User: The target is a LysR-family helix-turn-helix regulatory protein from Acinetobacter bohemicus: MQLNALRYFVMVATTGSFAATAKHFQVPPSSVSRFISGLEQEIGQQLFYRNTRSVRLTEIGENTMSKLGMYLILLISLTSRLQVRVLV

The starting design is an antibody Fv: VH: EVQLQQSGAELVRPGALVKLSCKASGFTSKTDQIHWVKQRPEQGLEWIGRIALRVGFAIYDPKFQGKASITADTSSNTAYLQLSSLTSEDTAVYYCARLFIKGPSAAMGYWGQGTSVTVSS VL: DIQMTQSPASLSVSVGETVTITCRASENILNLLAWYQQKQGKSPQLLVYAASSLFDGVPSRFSGSGSGTQYSLKINSLQSEDFGNYYCQHSDSDSPWTFGGGTKLEIK

Folding the sequences together gives this model.
Amino acid sequence: MQLNALRYFVMVATTGSFAATAKHFQVPPSSVSRFISGLEQEIGQQLFYRNTRSVRLTEIGENTMSKLGMYLILLISLTSRLQVRVLV
Amino acid sequence: EVQLQQSGAELVRPGALVKLSCKASGFTSKTDQIHWVKQRPEQGLEWIGRIALRVGFAIYDPKFQGKASITADTSSNTAYLQLSSLTSEDTAVYYCARLFIKGPSAAMGYWGQGTSVTVSS
Amino acid sequence: DIQMTQSPASLSVSVGETVTITCRASENILNLLAWYQQKQGKSPQLLVYAASSLFDGVPSRFSGSGSGTQYSLKINSLQSEDFGNYYCQHSDSDSPWTFGGGTKLEIK
């Protein structure tokens, strides 16, 4: 499981937006979608209900979020900002 | 059990800045969102934006970028709406609302009591 | 942005009548539609989500229907507490959440 896939999953789950997630991590929206789809393939289940209008957690997605600790969620969110600052 | 308590009414002058608060109580989740809605006197509802409470990330209607700033304090489960460069057009009741999620759907399920902001010279 | 066109703008009816309010979206919103009630001087309250699902505590005389771009809220056998303003609203993930213009339901 790639760390970027978890970072994208958490941000999409909390914001409800692929576009906002892509903007936050400064990556193309297609990268966010591709990494999350890879995570879904790895576990064999969808994490989000998807259509052109809705991005909401499935029951499996909710279970995955519930197993992530609040500390880990904050770390994943903050490390994107720290990585950008360190690389620049 | 789910309650949103908003700060009190504001009477302010044009050009000023105001910061409204919305404290959530009861059970909270990792995906909580607070939404802000404007209602001018005798007018309909306008969505301002939302904030993902746990990560503090805000999304706005473009019409309110530059006017509104939405922030959060996760330690107190409080969201804030800051309005800048106030004019008479900003005179309104401002509601906060907490996201309700069921399956693929979401809606503003729980509403605060509203905060009246009056901008007068 | 997705535009929500709500009709009628106002309606004058009597207790016991059945009322239908309509909401048309400028694009297919895939049942991502909610209905809210706002009584005079009060906060809005959620009635219906997902086009047709009743929120907890909402009386069964309220029902939502529709799909695609066309949605309706029906109120059977109006009660005195049902008078007020009604708003539809879509909840698209990547667009501003837009409300309809509202329908004022008044006592005849």

How does it sit?

Advisor: All structures and binding effects here come from computational prediction, not laboratory measurement. Numbering runs sequentially along each chain.

Heavy-chain CDR-H1 and CDR-H2 cover target T14, T15, A20 and H24 and reach the region around M65. CDR-H3 meets target Y49, S54 and R56. The light chain surrounds target R53, with light-chain E27 and D92 forming salt bridges to it. This is our first baseline.

User: What about heavy-chain A106G with light-chain N28S?

Advisor: A106 rests against target R56, and N28's backbone hydrogen-bonds to target R53. The candidate underperforms in silico. It has no reliable pose, so contacts cannot explain why.

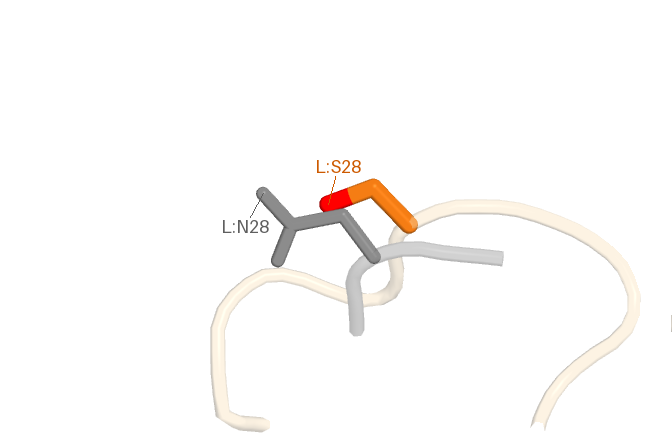
Light-chain N28S, with the old side chain gray and the new orange; target residues, blue in other close-ups, are too distant to appear. Each close-up shows one of several predicted models, with close polar atoms joined by dashes; a bond that most other predictions lack is treated as absent in the text.

User: And heavy-chain L53P/P104T?

Advisor: L53 has no consistent contact, while P104 touches target Y49 and hydrogen-bonds through its backbone to target S54. A weaker binder is expected. Its placement is uncertain; adding and removing prolines may reshape both loops.

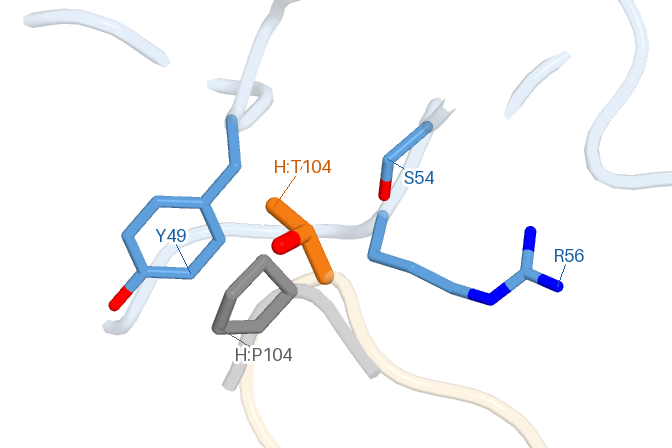
Heavy-chain P104T overlaid on the baseline pose, near target Y49, S54 and R56.

User: What does heavy-chain K30Y with light-chain L32V do?

Advisor: K30 touches target M65, M70 and I73 and hydrogen-bonds to the S66 and L68 backbone. L32 meets target R53 and S54. This candidate outperforms by a wide margin in silico and becomes the baseline. Y30 lies against target G69 and L72, V32 keeps leucine's partners, and heavy-chain A52 loses target T15. The ring may suit the space beside glycine, or valine may fit more easily, but neither edit is isolated.

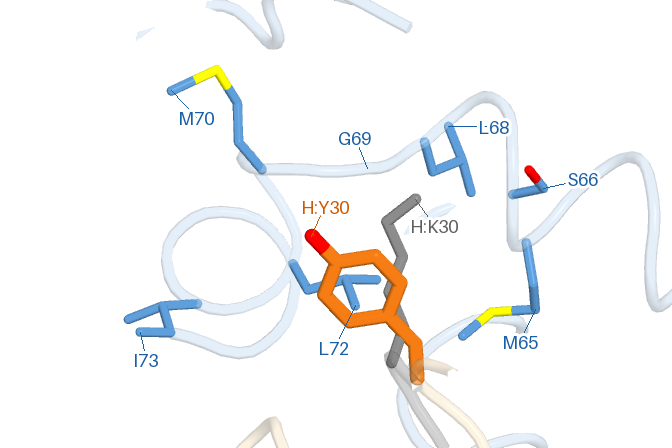
Heavy-chain K30Y among target M65, G69, M70, L72 and I73.

User: How about heavy-chain P104V with light-chain N28Y/S93I?

Advisor: P104 touches target Y49. The N28 and S93 backbones hydrogen-bond to target R53, and S93 also meets target V55. The candidate is expected to be a much weaker binder. No dependable pose emerges; the bulkier side chains might crowd the target loop.

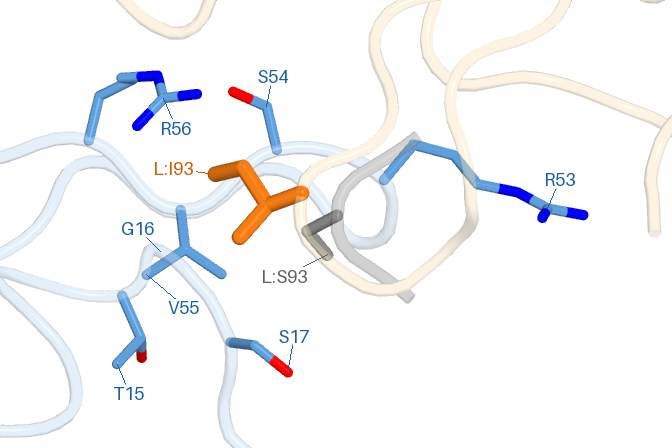
Light-chain S93I overlaid on the baseline pose, near target S17, R53 and V55.

User: And heavy-chain F57Y/I101V?

Advisor: F57 sits against target M11, T15 and H24, while I101 grazes target R56. Performance in silico is about level, so the baseline stays. Y57 keeps those partners and V101 settles against R56, suggesting both conservative edits are tolerated.

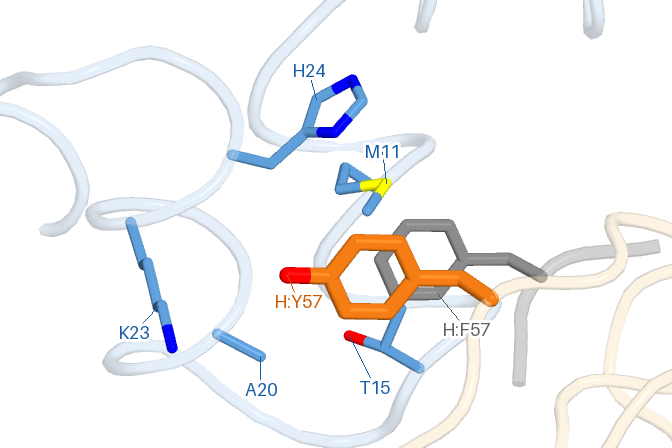
Heavy-chain F57Y beside target M11, T15 and H24.

User: What about heavy-chain I59Q/I101V?

Advisor: I59 contacts target A20, and I101 brushes target R56. This pair underperforms in silico. Both partners remain, and light-chain S93 and D94 gain contacts along target S17 to A19. Since I101V also appears in the level candidate, the likelier cause is polar glutamine against alanine's methyl group.

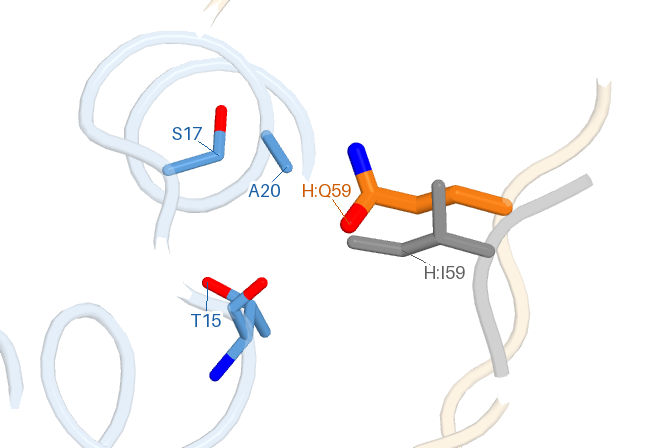
Heavy-chain I59Q near target T15, S17 and A20.

User: How does light-chain L30N/V32L fare?

Advisor: Both old residues touch target R53, and V32 also meets target S54. It is expected to be a weaker binder. Those contacts persist and N30 adds a hydrogen bond to target T52, leaving the decline unexplained.

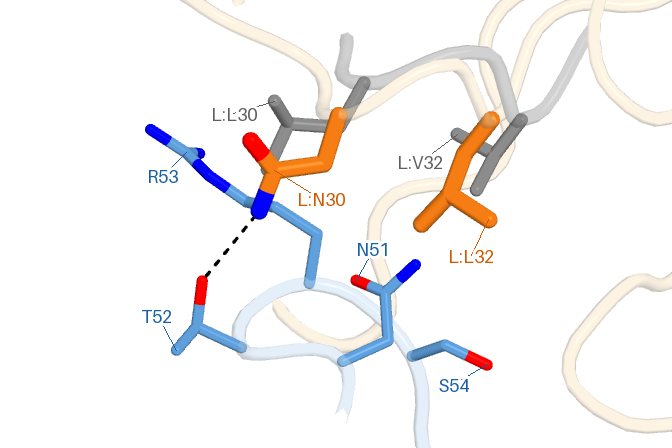
Light-chain L30N/V32L beside target T52, R53 and S54.

User: And heavy-chain Y30P/P104T with light-chain V32E?

Advisor: Y30 meets target G69 and L72, P104 target Y49, and V32 target R53 and S54. In silico, the candidate underperforms. P30 only skims target T14, M65 and L72, T104 retains Y49, and E32 hydrogen-bonds to R53 and S54. Lost ring packing or the cost of burying glutamate may outweigh the new bonds.

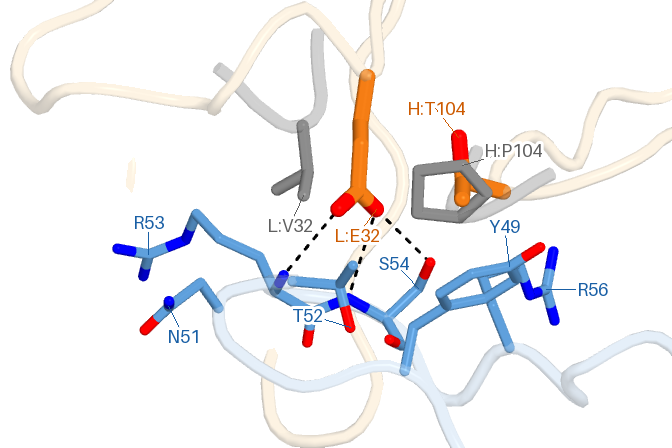
Light-chain V32E and heavy-chain P104T around target Y49, R53 and S54.

User: What happens with heavy-chain P104S and light-chain D94Q?

Advisor: P104 leans on target Y49, and D94 hydrogen-bonds to target S17. A far weaker binder is expected. S104 trades Y49 for a backbone hydrogen bond to target S54, while Q94 touches S17 and bonds to the target backbone at F18 and A19. These bonds may not replace proline's packing and rigidity.

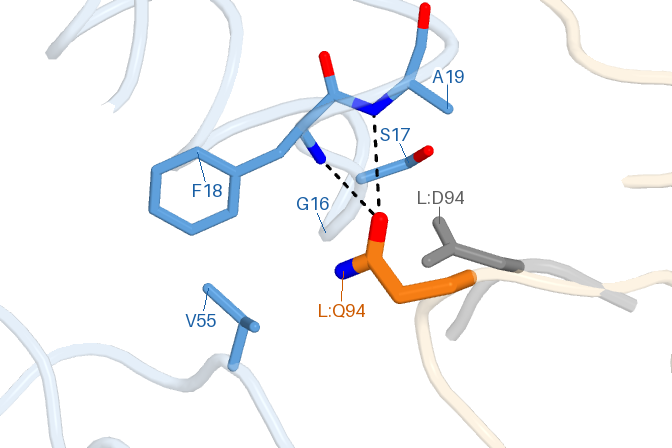
Light-chain D94Q near target S17, F18 and A19.

User: And light-chain I29E/D92E?

Advisor: I29 grazes target R53, with which D92 forms a salt bridge. This candidate underperforms in silico. E29 remains marginal, and E92 touches R53 without the bridge. Glutamate's extra length may misplace the charge.

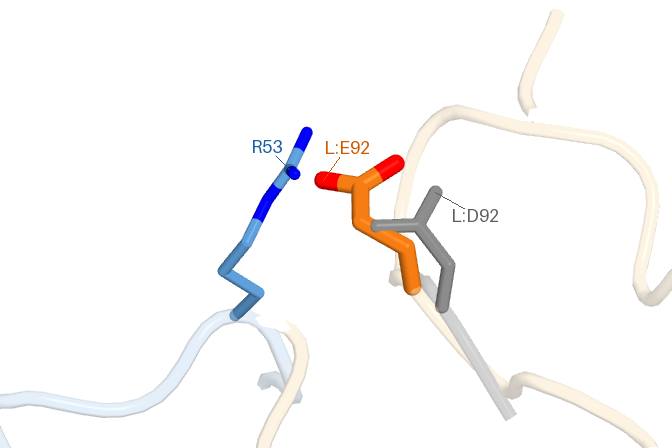
Light-chain D92E beside target R53.

User: What about heavy-chain F57K with light-chain N28R?

Advisor: F57 covers target M11, T15 and H24, and N28's backbone bonds to target R53. The candidate is expected to be a much weaker binder. Its pose is unresolved, but losing the ring and placing positive charge near R53 could both hurt.

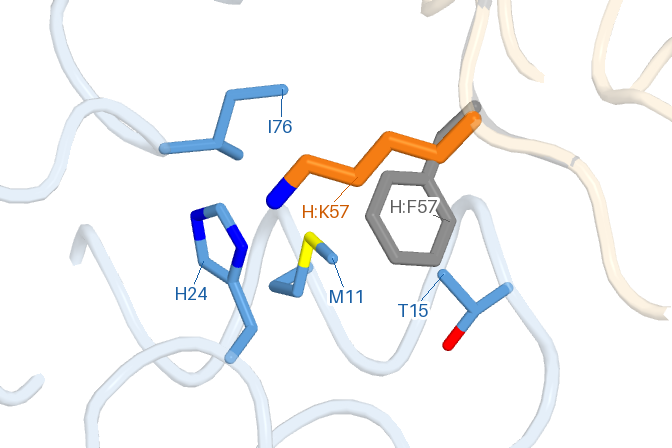
Heavy-chain F57K overlaid on the baseline pose, near target M11, T15 and H24.

User: How about heavy-chain Y30L/V55T?

Advisor: Y30 contacts target G69 and L72, and V55 contacts target T14, L72 and I76. The pair underperforms heavily in silico. L30 meets target M65 instead, and T55 keeps only T14. Lost hydrophobic contact around L72 is a plausible cause.

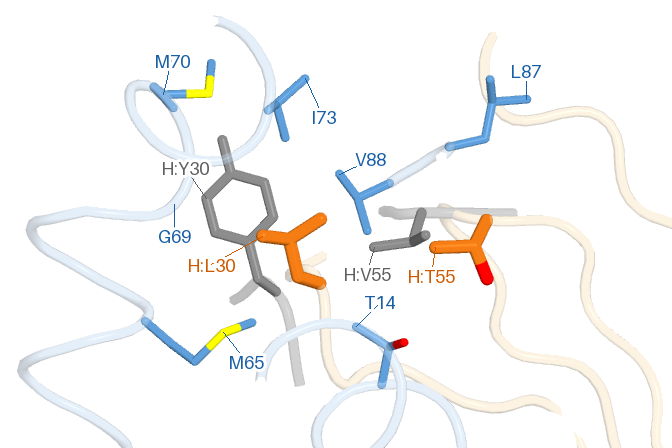
Heavy-chain Y30L/V55T near target T14, M65 and G69.

User: And heavy-chain Y30R with light-chain S93P?

Advisor: Y30 rests on target G69 and L72, while S93 touches target V55 and pairs backbone to backbone with target R53. This is expected to be a far weaker binder. No trustworthy pose results. Proline lacks a backbone NH and restricts loop shape, which might disrupt that pairing.

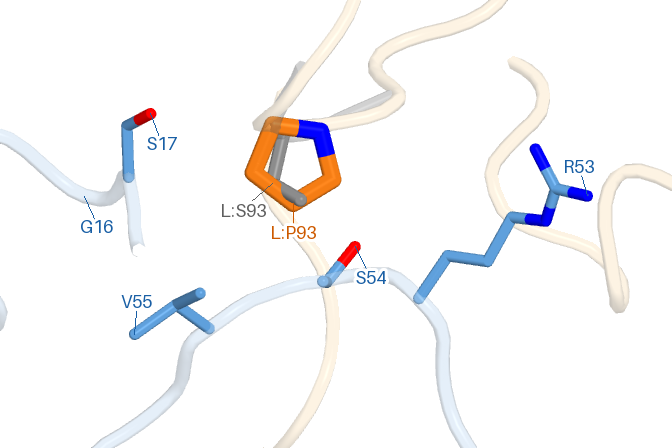
Light-chain S93P near target R53, S54 and V55.

User: What does heavy-chain A52M/I101P with light-chain D92N do?

Advisor: A52 touches target T14, I101 brushes target R56, and D92 bridges to target R53. It underperforms in silico. The pose shifts, with M52 still on T14 and P101's backbone bonding to R56. N92 loses the salt bridge, and heavy-chain V55 and F57 lose target T14 and M11, respectively. Either the lost charge or the displacement could be responsible.

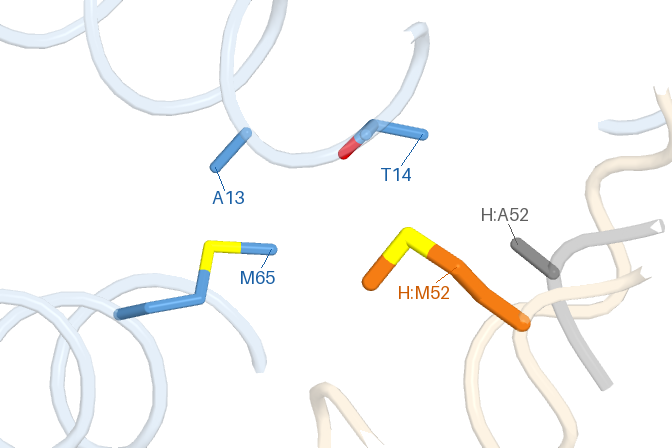
Heavy-chain A52M beside target A13, T14 and M65.

User: And heavy-chain A106E with light-chain N28A?

Advisor: A106 lies against target R56, and N28's backbone bonds to target R53. The candidate is expected to be a stronger binder and becomes the baseline. E106 forms a salt bridge with R56 and touches target S54, while A28 keeps the backbone bond. Heavy-chain Y30 loses target G69, and light-chain D94 loses target S17. The new charge pair plausibly helps, though the edits' effects cannot be separated.

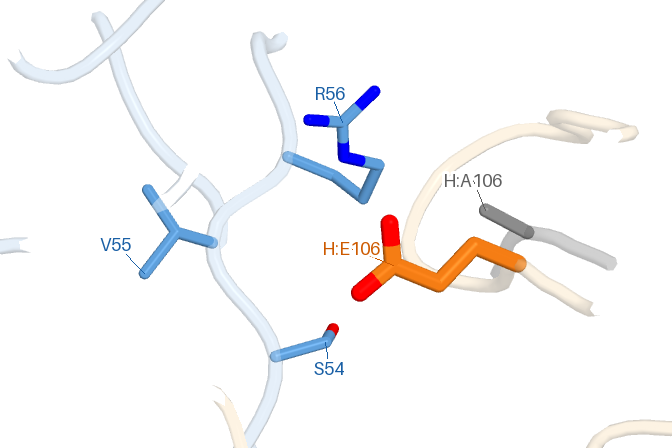
Heavy-chain A106E beside target S54, V55 and R56.

User: How does heavy-chain Y30K/R54L/F57Y fare?

Advisor: Y30 now touches target L72, R54 has no stable partner, and F57 meets target M11, T15 and H24. This candidate outperforms in silico, and all its edits enter the baseline. K30 contacts target M65 and L72, L54 reaches target T14, and Y57 keeps the ring's partners. Heavy-chain T31 and Q33 gain hydrogen bonds to target R56 and T14, respectively. Fuller coverage around T14 may explain the gain.

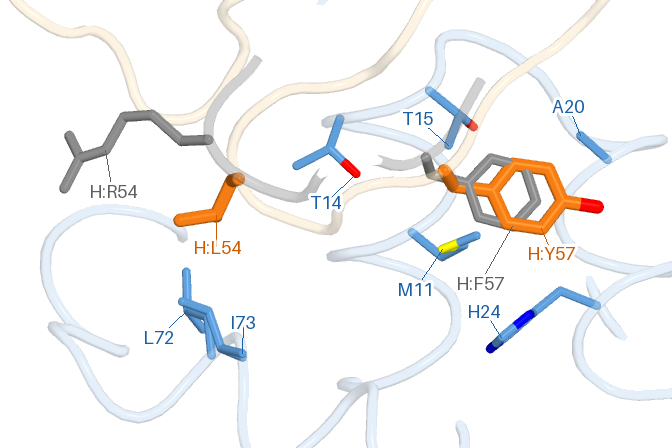
Heavy-chain R54L/F57Y around target M11, T14, T15 and H24.

User: What about heavy-chain Y57I with light-chain D92P/S93T?

Advisor: Y57 covers target M11, T15 and H24. D92 bridges to target R53, while S93 bonds to its backbone and touches target S54. In silico, this underperforms by a large margin. I57 loses M11, and P92 only skims R53. T93 adds hydrogen bonds to the target backbone, apparently too little to offset the missing ring and salt bridge.

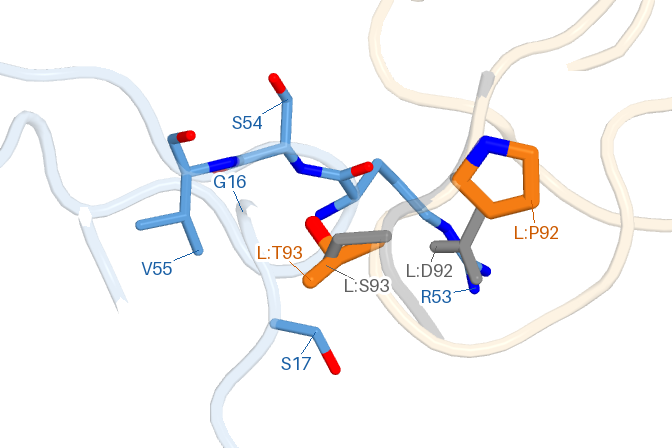
Light-chain D92P/S93T beside target R53, S54 and V55.

User: Which design is best overall?

Advisor: The best carries heavy-chain R54L/F57Y/A106E and light-chain N28A/L32V, with heavy-chain K30 restored. It is expected to be a much stronger binder than the start, and its interface is confidently modelled.

Its sequence is: VH: EVQLQQSGAELVRPGALVKLSCKASGFTSKTDQIHWVKQRPEQGLEWIGRIALLVGYAIYDPKFQGKASITADTSSNTAYLQLSSLTSEDTAVYYCARLFIKGPSEAMGYWGQGTSVTVSS VL: DIQMTQSPASLSVSVGETVTITCRASEAILNVLAWYQQKQGKSPQLLVYAASSLFDGVPSRFSGSGSGTQYSLKINSLQSEDFGNYYCQHSDSDSPWTFGGGTKLEIK

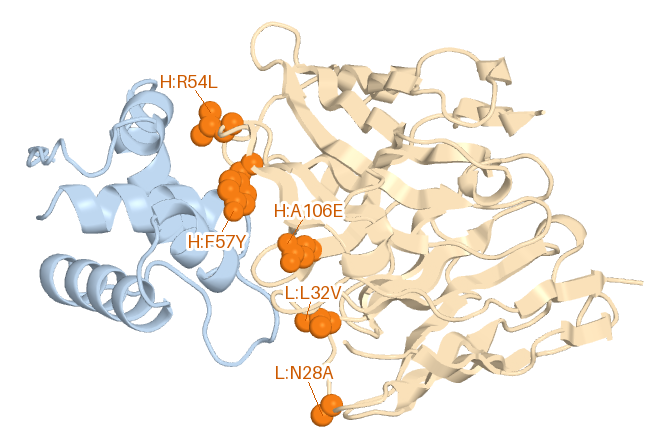
The final complex, with the target pale blue, the binder pale orange and side chains differing from the start as orange spheres.

User: What does this target want from a binder?

Advisor: The predictions favor acidic partners for its loop arginines: light-chain E27 and D92 for target R53, and heavy-chain E106 for target R56. Compact light-chain A28, V32 and S93 also hold R53, through backbone bonds or packing, while heavy-chain P104 meets target Y49.

On the helical surface, they favor an aromatic ring at heavy-chain 57 against target M11, T15 and H24. Nonpolar heavy-chain A52, L54 and V55 surround target T14, heavy-chain I59 covers target A20, and polar heavy-chain Q33 and R50 bond to the nearby target backbone. Lysine or tyrosine at heavy-chain 30 can reach target L72.

Because the edits come in groups, single-position lessons are inferences. Still, the predictions argue against replacing heavy-chain P104 or light-chain D92 or S93, removing the ring at heavy-chain 57, or trading packing and salt bridges for extra hydrogen bonds.